# Nanobody substitutions against a Chitinophaga BACON domain-containing protein

Target, a BACON domain-containing protein from unclassified Chitinophaga: MCNLKRYSRIAASVGLIFSLATACKKDNMPVKPVPAAFTATMKHNGSFAASGGKDTVVITAGTDGWWVTIPTASTSWCAVTQAYGAGNFQLPVTIGANTTGAARQVIITLNPSYNLPKVAITLNQSN

Starting nanobody, numbered sequentially along the chain: EVQLAESGGGLVEPGGSLRLSCAASGRTSSIFVVGWGRQAPGKQRELVATIFNTGSIEYVDSVKGRFTISRDNAKNTVYLQMNSLKPEDTAVYYCNAFYFIRKYTMTESWGQGTQVTVSS

Folding the sequences together gives this model.
């Protein structure tokens, strides 16, 4: 099949290998569009003082759908303004005041459609 | 709170078939996406098949044409029919659900997993 990297070890037949690779290109080429890389990053670092505050997840998704999940243990103090959307988006995140006496963190997950790799974002809050 | 319980795993020869079931309980009407992931030894867990609340279905390329996901909403059960099994399909299979706990807040649950072994 189309295994050009593996053939580098037996490169004595490189010309014939290229012919096989070219033949593979004759197959139907309507590959599902390679989605633009799904990315999600914090605008301001994702670090919060004990009093809490706001930050923003900058989502790049082209036209694709996405959804956000928050661990249930953290939903009382970590909130987003919408649980799902499509396309590029700046998603507000709010962190409530920390009265626990210890630093805490939450890992929120940005889940793209089409089984693309999800993105985990760590938000840290001091005590 | 969505609890997920998988069943139907086992040992099967290459070319064989298995049907996995995932019984969902709790806040099942709040489910946004449900499906199956798998984790092979030494590999990261990957989603392989999903159903959205709209009815849309997505598969990873490695299982297209061999695996079929379906859902019985009356029973709150999701199925994975696995045909033409290969040794590469050997993994622990996990049911996974993404669901709303409030209007703008979503979380996820995973089941405990069921082992599928494809071996001569």

All structures and effects on binding are computed and should be read as plausible estimates, since none has been measured.

## Step 1: F32L and T107N

Together, F32L and T107N give a large predicted loss against the starting design, which remains the baseline. F32 in CDR1 rests against target W67 and Y84, while T107 in CDR3 touches target T72 and hydrogen bonds to the target backbone at I70. The variant cannot be placed reliably, so its contacts are unknown, and either substitution could be responsible.

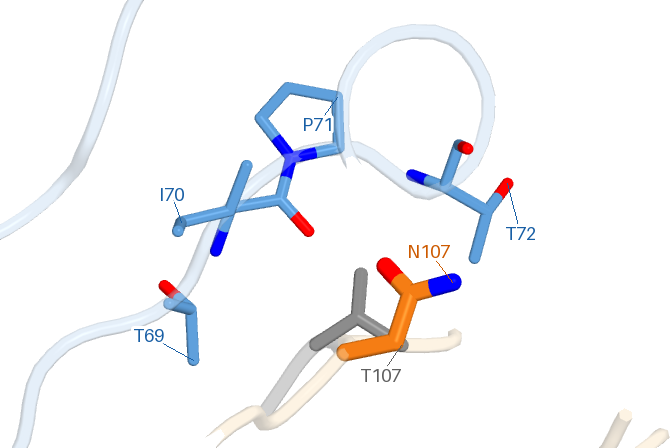
T107N, overlaid on the baseline pose near target I70 and T72, with the old side chain gray, the new one orange and target residues blue. Each close-up shows one of several predicted models, with close polar atoms joined by dashes; a bond that most other predictions lack is treated as absent in the text.

## Step 2: T107N and E108D

With T107N and E108D, predicted binding is greatly reduced, and no dependable pose emerges. In the baseline, CDR3 residue E108 forms a salt bridge with target K118. Aspartate keeps the charge but has less reach, which could strain that pairing. T107N is common to both losses so far, although neither isolates it.

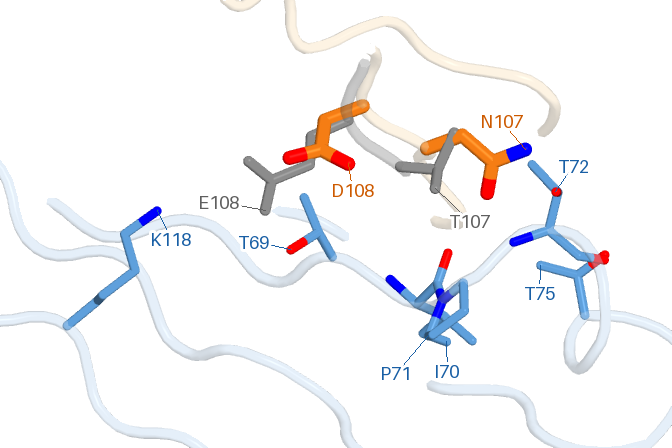
T107N and E108D, overlaid on the baseline pose near target I70, T72 and K118.

## Step 3: F100V

F100V alone causes a large predicted loss. The F100 ring in CDR3 lies against target A83 and Y84, and the valine variant has no clear placement. Valine is also hydrophobic, so the result suggests that this patch needs the reach or flat face of a ring.

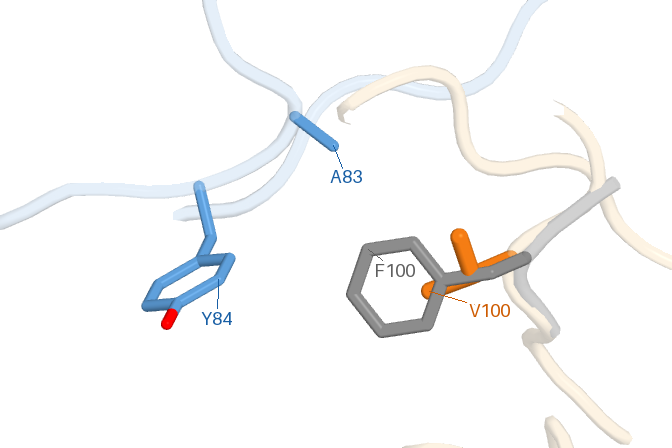
F100V, overlaid on the baseline pose near target A83 and Y84.

## Step 4: T107D

T107D sharply reduces predicted binding and leaves the pose uncertain. Threonine can donate a hydrogen bond to a backbone carbonyl, which may be how it engages target I70. Aspartate normally cannot, and it also lacks threonine's methyl group for packing near target T72.

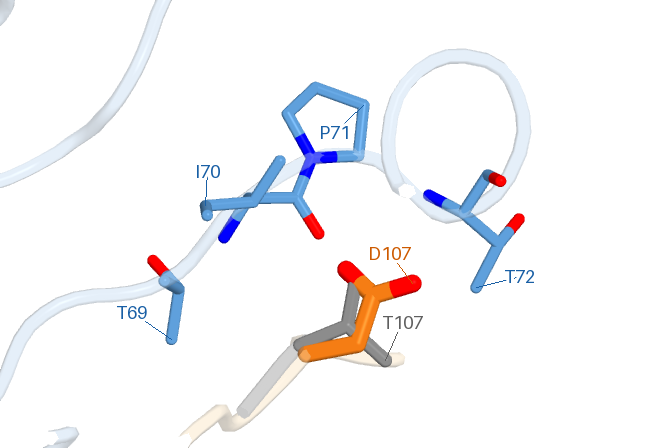
T107D, overlaid on the baseline pose near target I70 and T72.

## Step 5: Y99S and M106Y

The CDR3 pair Y99S and M106Y produces a large predicted loss, with no trustworthy pose. Y99 only grazes target T72, whereas M106 contacts target W67, T69 and A83 and makes a main-chain hydrogen bond with target I70. A rigid ring may fit poorly where flexible methionine sits, but Y99 could also support the loop's shape.

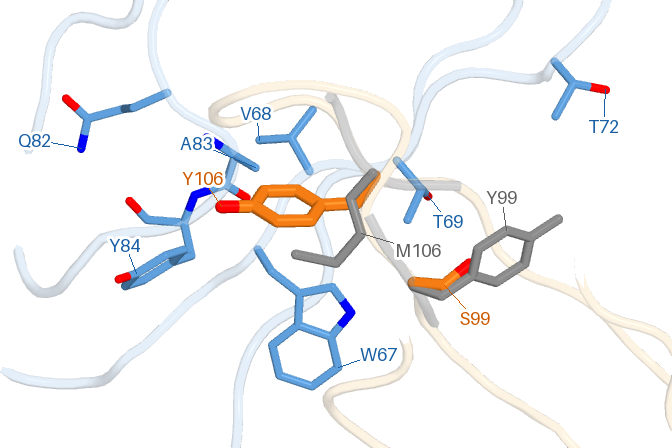
M106Y and Y99S, overlaid on the baseline pose near target W67, T69, T72 and A83.

## Step 6: Y104S

For Y104S, predicted binding falls far below the baseline. Y104 in CDR3 covers target T81 and Q82, and the variant cannot be positioned with confidence. Serine retains a hydroxyl but loses the ring, whose broad surface probably matters even against these polar residues.

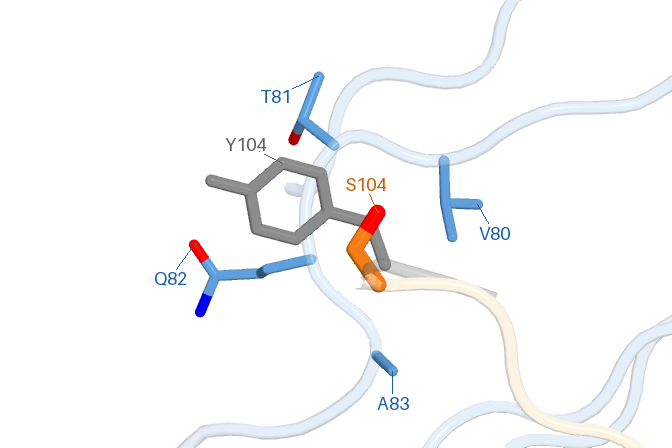
Y104S, overlaid on the baseline pose near target T81 and Q82.

## Step 7: F98L and Y104I

Combining F98L with Y104I leads to a large predicted loss and an unresolved pose. In the baseline, F98 in CDR3 lies against target W67, T69 and N111. Both substitutions exchange a ring for a branched aliphatic side chain. Keeping hydrophobic character is apparently insufficient at one or both sites.

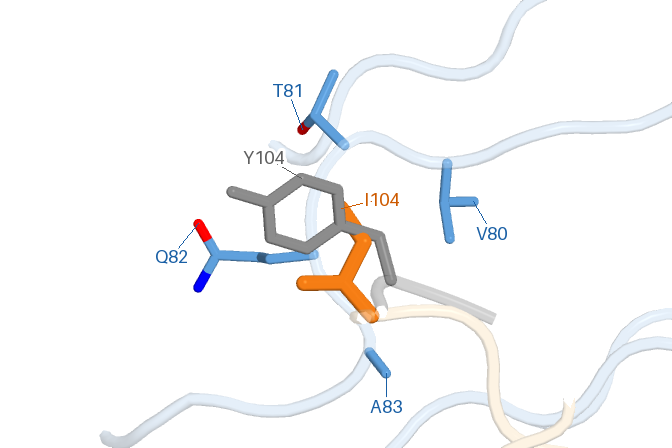
Y104I, overlaid on the baseline pose near target T81 and Q82.

## Step 8: Y104R

Y104R also greatly reduces predicted binding, and no reliable complex is obtained. Arginine is long enough to reach target T81 and Q82, but it is flexible and charged. Taken with the serine and isoleucine variants, this suggests a preference for tyrosine's shape, either for packing or for organizing CDR3.

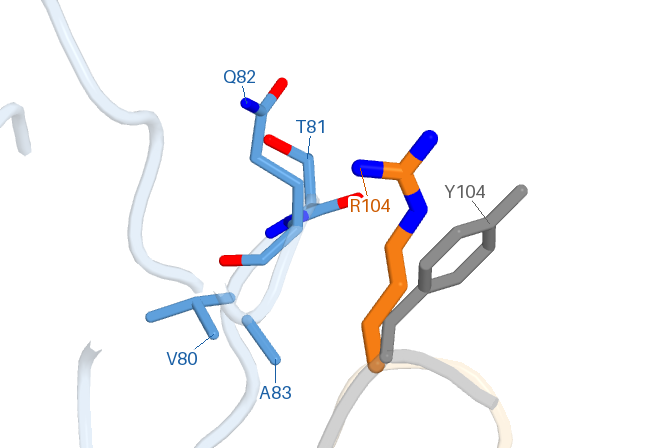
Y104R, overlaid on the baseline pose near target T81 and Q82.

## Step 9: Y59H and R102T

A predicted loss follows Y59H and R102T. Y59 in CDR2 only brushes target N115, while R102 in CDR3 touches target T75 and hydrogen bonds to its backbone. Neither replacement keeps a consistent contact. Binder Y104 gains a main-chain hydrogen bond with target A83 but leaves target Q82. Threonine's shorter reach toward the T75 helix is a plausible cause, though it is not tested separately.

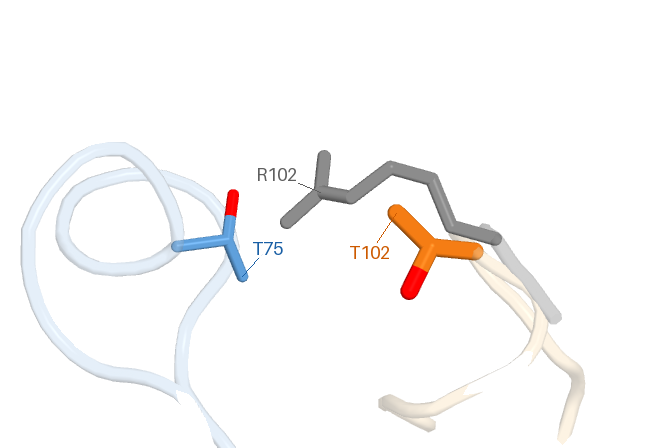
R102T beside target T75.

## Step 10: F98E and F100L

Predicted binding is reduced by F98E and F100L. E98 keeps contact with target W67 and T69, gives up N111, and adds a hydrogen bond to W67 and a salt bridge with target K118. Binder T107 trades packing for hydrogen bonds at target T72. L100, however, loses target Y84 and scarcely reaches A83. The missing ring may outweigh the new polar contacts, consistent with F100V, and the starting design remains the baseline.

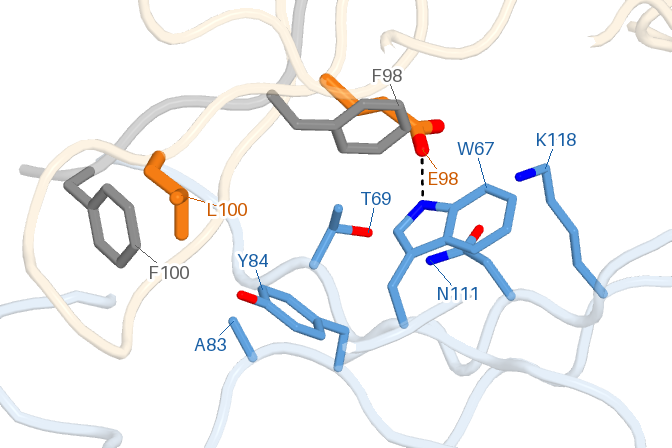
F98E and F100L among target W67, T69, A83, Y84 and K118.

## Step 11: V33I and F100S

V33I with F100S gives a large predicted loss, and the binder's placement is uncertain. V33 in CDR1 touches target W67, where isoleucine would add bulk. Serine at binder position 100 removes the ring that meets target A83 and Y84. Because losing that ring is already costly in F100V, little can be concluded about V33I.

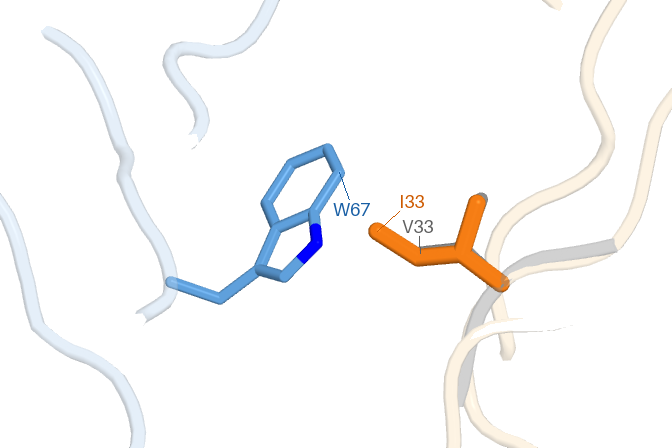
V33I, overlaid on the baseline pose near target W67.

## Step 12: T107Y

On its own, T107Y strongly reduces predicted binding and yields no credible pose. Tyrosine has a hydroxyl, but carries it much farther from the main chain than threonine does. As with the earlier replacements, the likely problem is failure to reproduce threonine's compact fit against target I70 and T72.

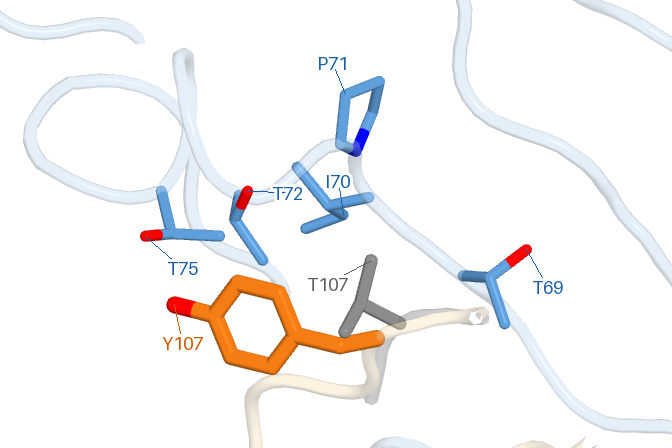
T107Y, overlaid on the baseline pose near target I70 and T72.

## Step 13: F32W and E58Y

F32W and E58Y result in a predicted loss. The binder adopts a different pose, with W32 retaining target W67 and Y84 and adding G65, W66 and S113. In CDR2, E58 had touched target Y114 and hydrogen bonded to its backbone, whereas Y58 lies against target K32 and T63. The broader tryptophan contact may not compensate for leaving Y114, although the changed pose obscures each substitution's role.

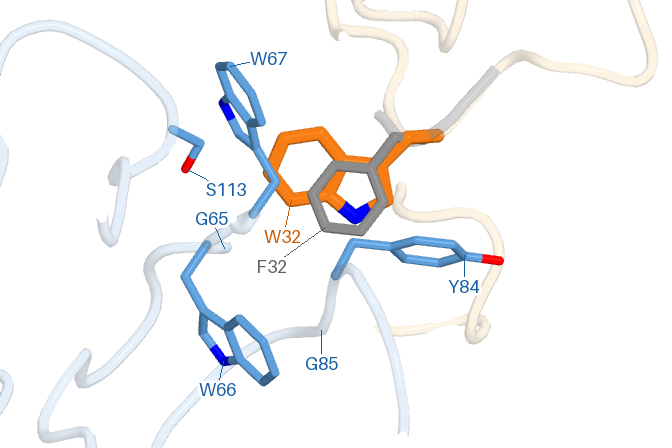
F32W near target G65, W66, W67, Y84 and S113, with the old binder overlaid on the new pose.

## Step 14: F52Y and F98N

F52Y and F98N bring a predicted gain, and both enter the baseline. Y52 in CDR2 preserves the aromatic contact with target W67. N98 still touches target W67 and T69, and gives up N111 while adding a hydrogen bond to W67. Binder E108 gains contact with target T69, while binder F32 and F100 lose target Y84 and A83, respectively. A neutral polar partner may suit the indole NH of W67, but the gain belongs to the pair.

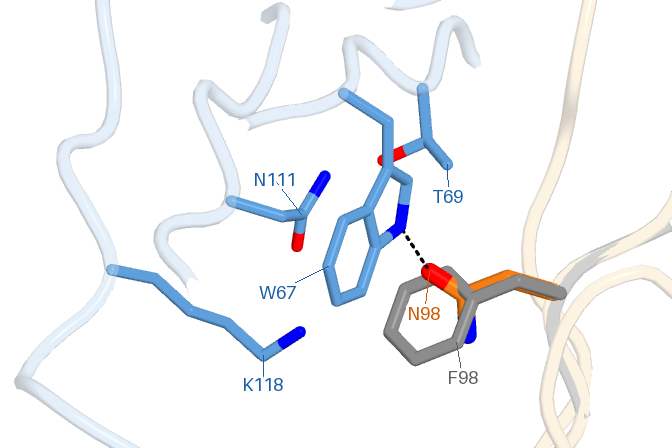
F98N near target W67, T69 and N111, with the old binder overlaid on the new pose.

## Step 15: Y52F and T107Q

Against the new baseline, Y52F and T107Q cause a large predicted loss. F52 still meets target W67. Q107 touches target P71 and T72 and hydrogen bonds to T72, but the bond to the I70 backbone disappears. The pose shifts: binder N98 and E108 leave target T69, while binder F32 and F100 regain target Y84 and A83. Earlier results make T107Q the likelier cause, though the reversion may contribute.

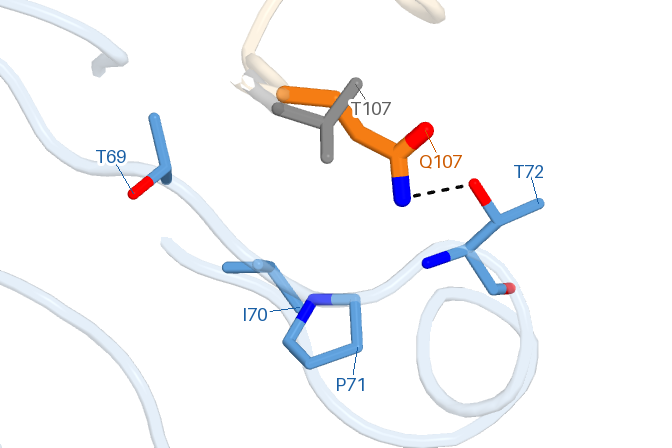
T107Q near target I70, P71 and T72, with the old binder overlaid on the new pose.

## Step 16: N98D and T105L

Predicted binding is far weaker with N98D and T105L. D98 retains asparagine's contacts, and L105 in CDR3 touches target I70 as well as T75, so these local contacts do not explain the loss. Elsewhere, binder R102 loses its hydrogen bond to target T75, binder E108 leaves target T69, and contacts around target N115 rearrange. A partly buried charge or a loop displaced by leucine could be responsible.

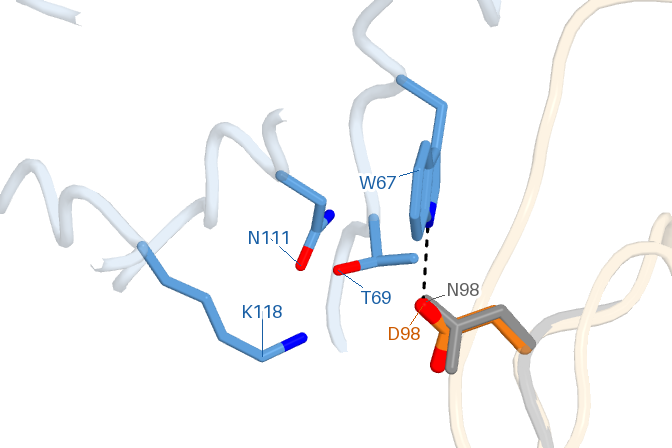
N98D among target W67, T69, N111 and K118.

## Step 17: N98S

N98S improves predicted binding and is carried into the baseline alongside Y52. Serine keeps the hydrogen bond and packing with target W67 but no longer touches T69. Binder N96 now hydrogen bonds to target K118, and framework residue W110 rests against the same lysine. The smaller side chain may let this part of the binder settle closer to K118.

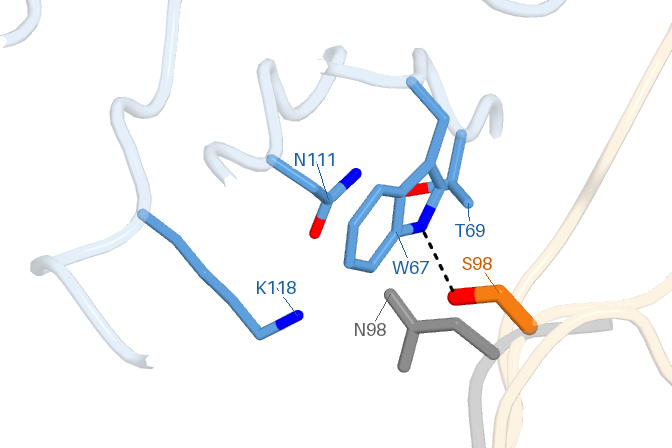
N98S among target W67, T69, N111 and K118.

## Step 18: F32I and I101L

With F32I and I101L comes a predicted loss, so neither is kept. I32 lacks the stable contact that F32 makes with target W67. L101 in CDR3 adds target T72 to the existing T75 contact, but binder T107 loses its packing against T72 and binder M106 leaves target Y84. Either the missing CDR1 ring or the rearranged CDR3 packing could account for the result.

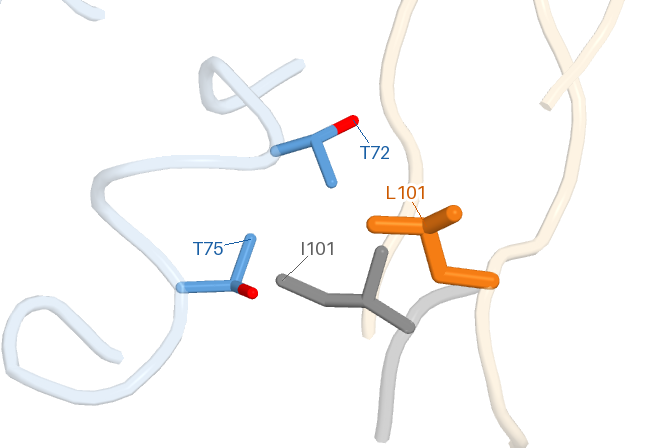
I101L beside target T72 and T75.

## Final design and target preferences

The best design comes from step 17 and differs from the start by F52Y and F98S. Its interface is modelled with confidence, and its predicted binding is greatly improved over the start.

Final sequence: EVQLAESGGGLVEPGGSLRLSCAASGRTSSIFVVGWGRQAPGKQRELVATIYNTGSIEYVDSVKGRFTISRDNAKNTVYLQMNSLKPEDTAVYYCNASYFIRKYTMTESWGQGTQVTVSS

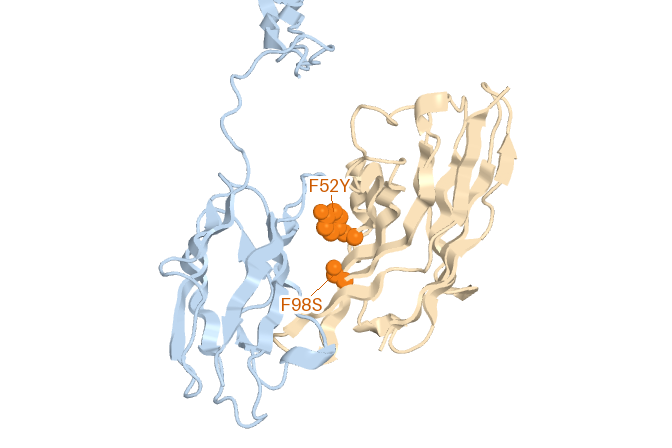
The final complex, with the target pale blue, the binder pale orange and the side chains changed from the start as orange spheres.

The predictions favor surrounding target W67 with binder F32, V33, Y52 and M106, together with a small, neutral hydrogen-bonding residue at position 98. Serine is preferred to asparagine there. The hydrogen bond alone does not ensure a gain, since glutamate and aspartate also form it in paired variants with reduced predicted binding.

In CDR3, the predictions favor phenylalanine at 100 against target Y84 and compact threonine at 107, which joins the M106 main chain in bonding to the target backbone at I70. Tyrosine at 104 is also worth keeping: it is not among the final contacts, but every replacement tried in the starting design brings a large predicted loss.

Other modelled contacts are less well tested. Binder I101, R102 and T105 meet the target T75 helix; L47, T50, E58 and V60 engage the target loop at Y114 and N115; and N96, acidic E108 and W110 surround target K118.

The predictions argue against shrinking the ring at binder position 100, removing it at 104, or placing charge or bulk at 107. Variants that gain side-chain contacts while giving up hydrogen bonds to the target backbone at I70, T75 or Y114 also have reduced predicted binding.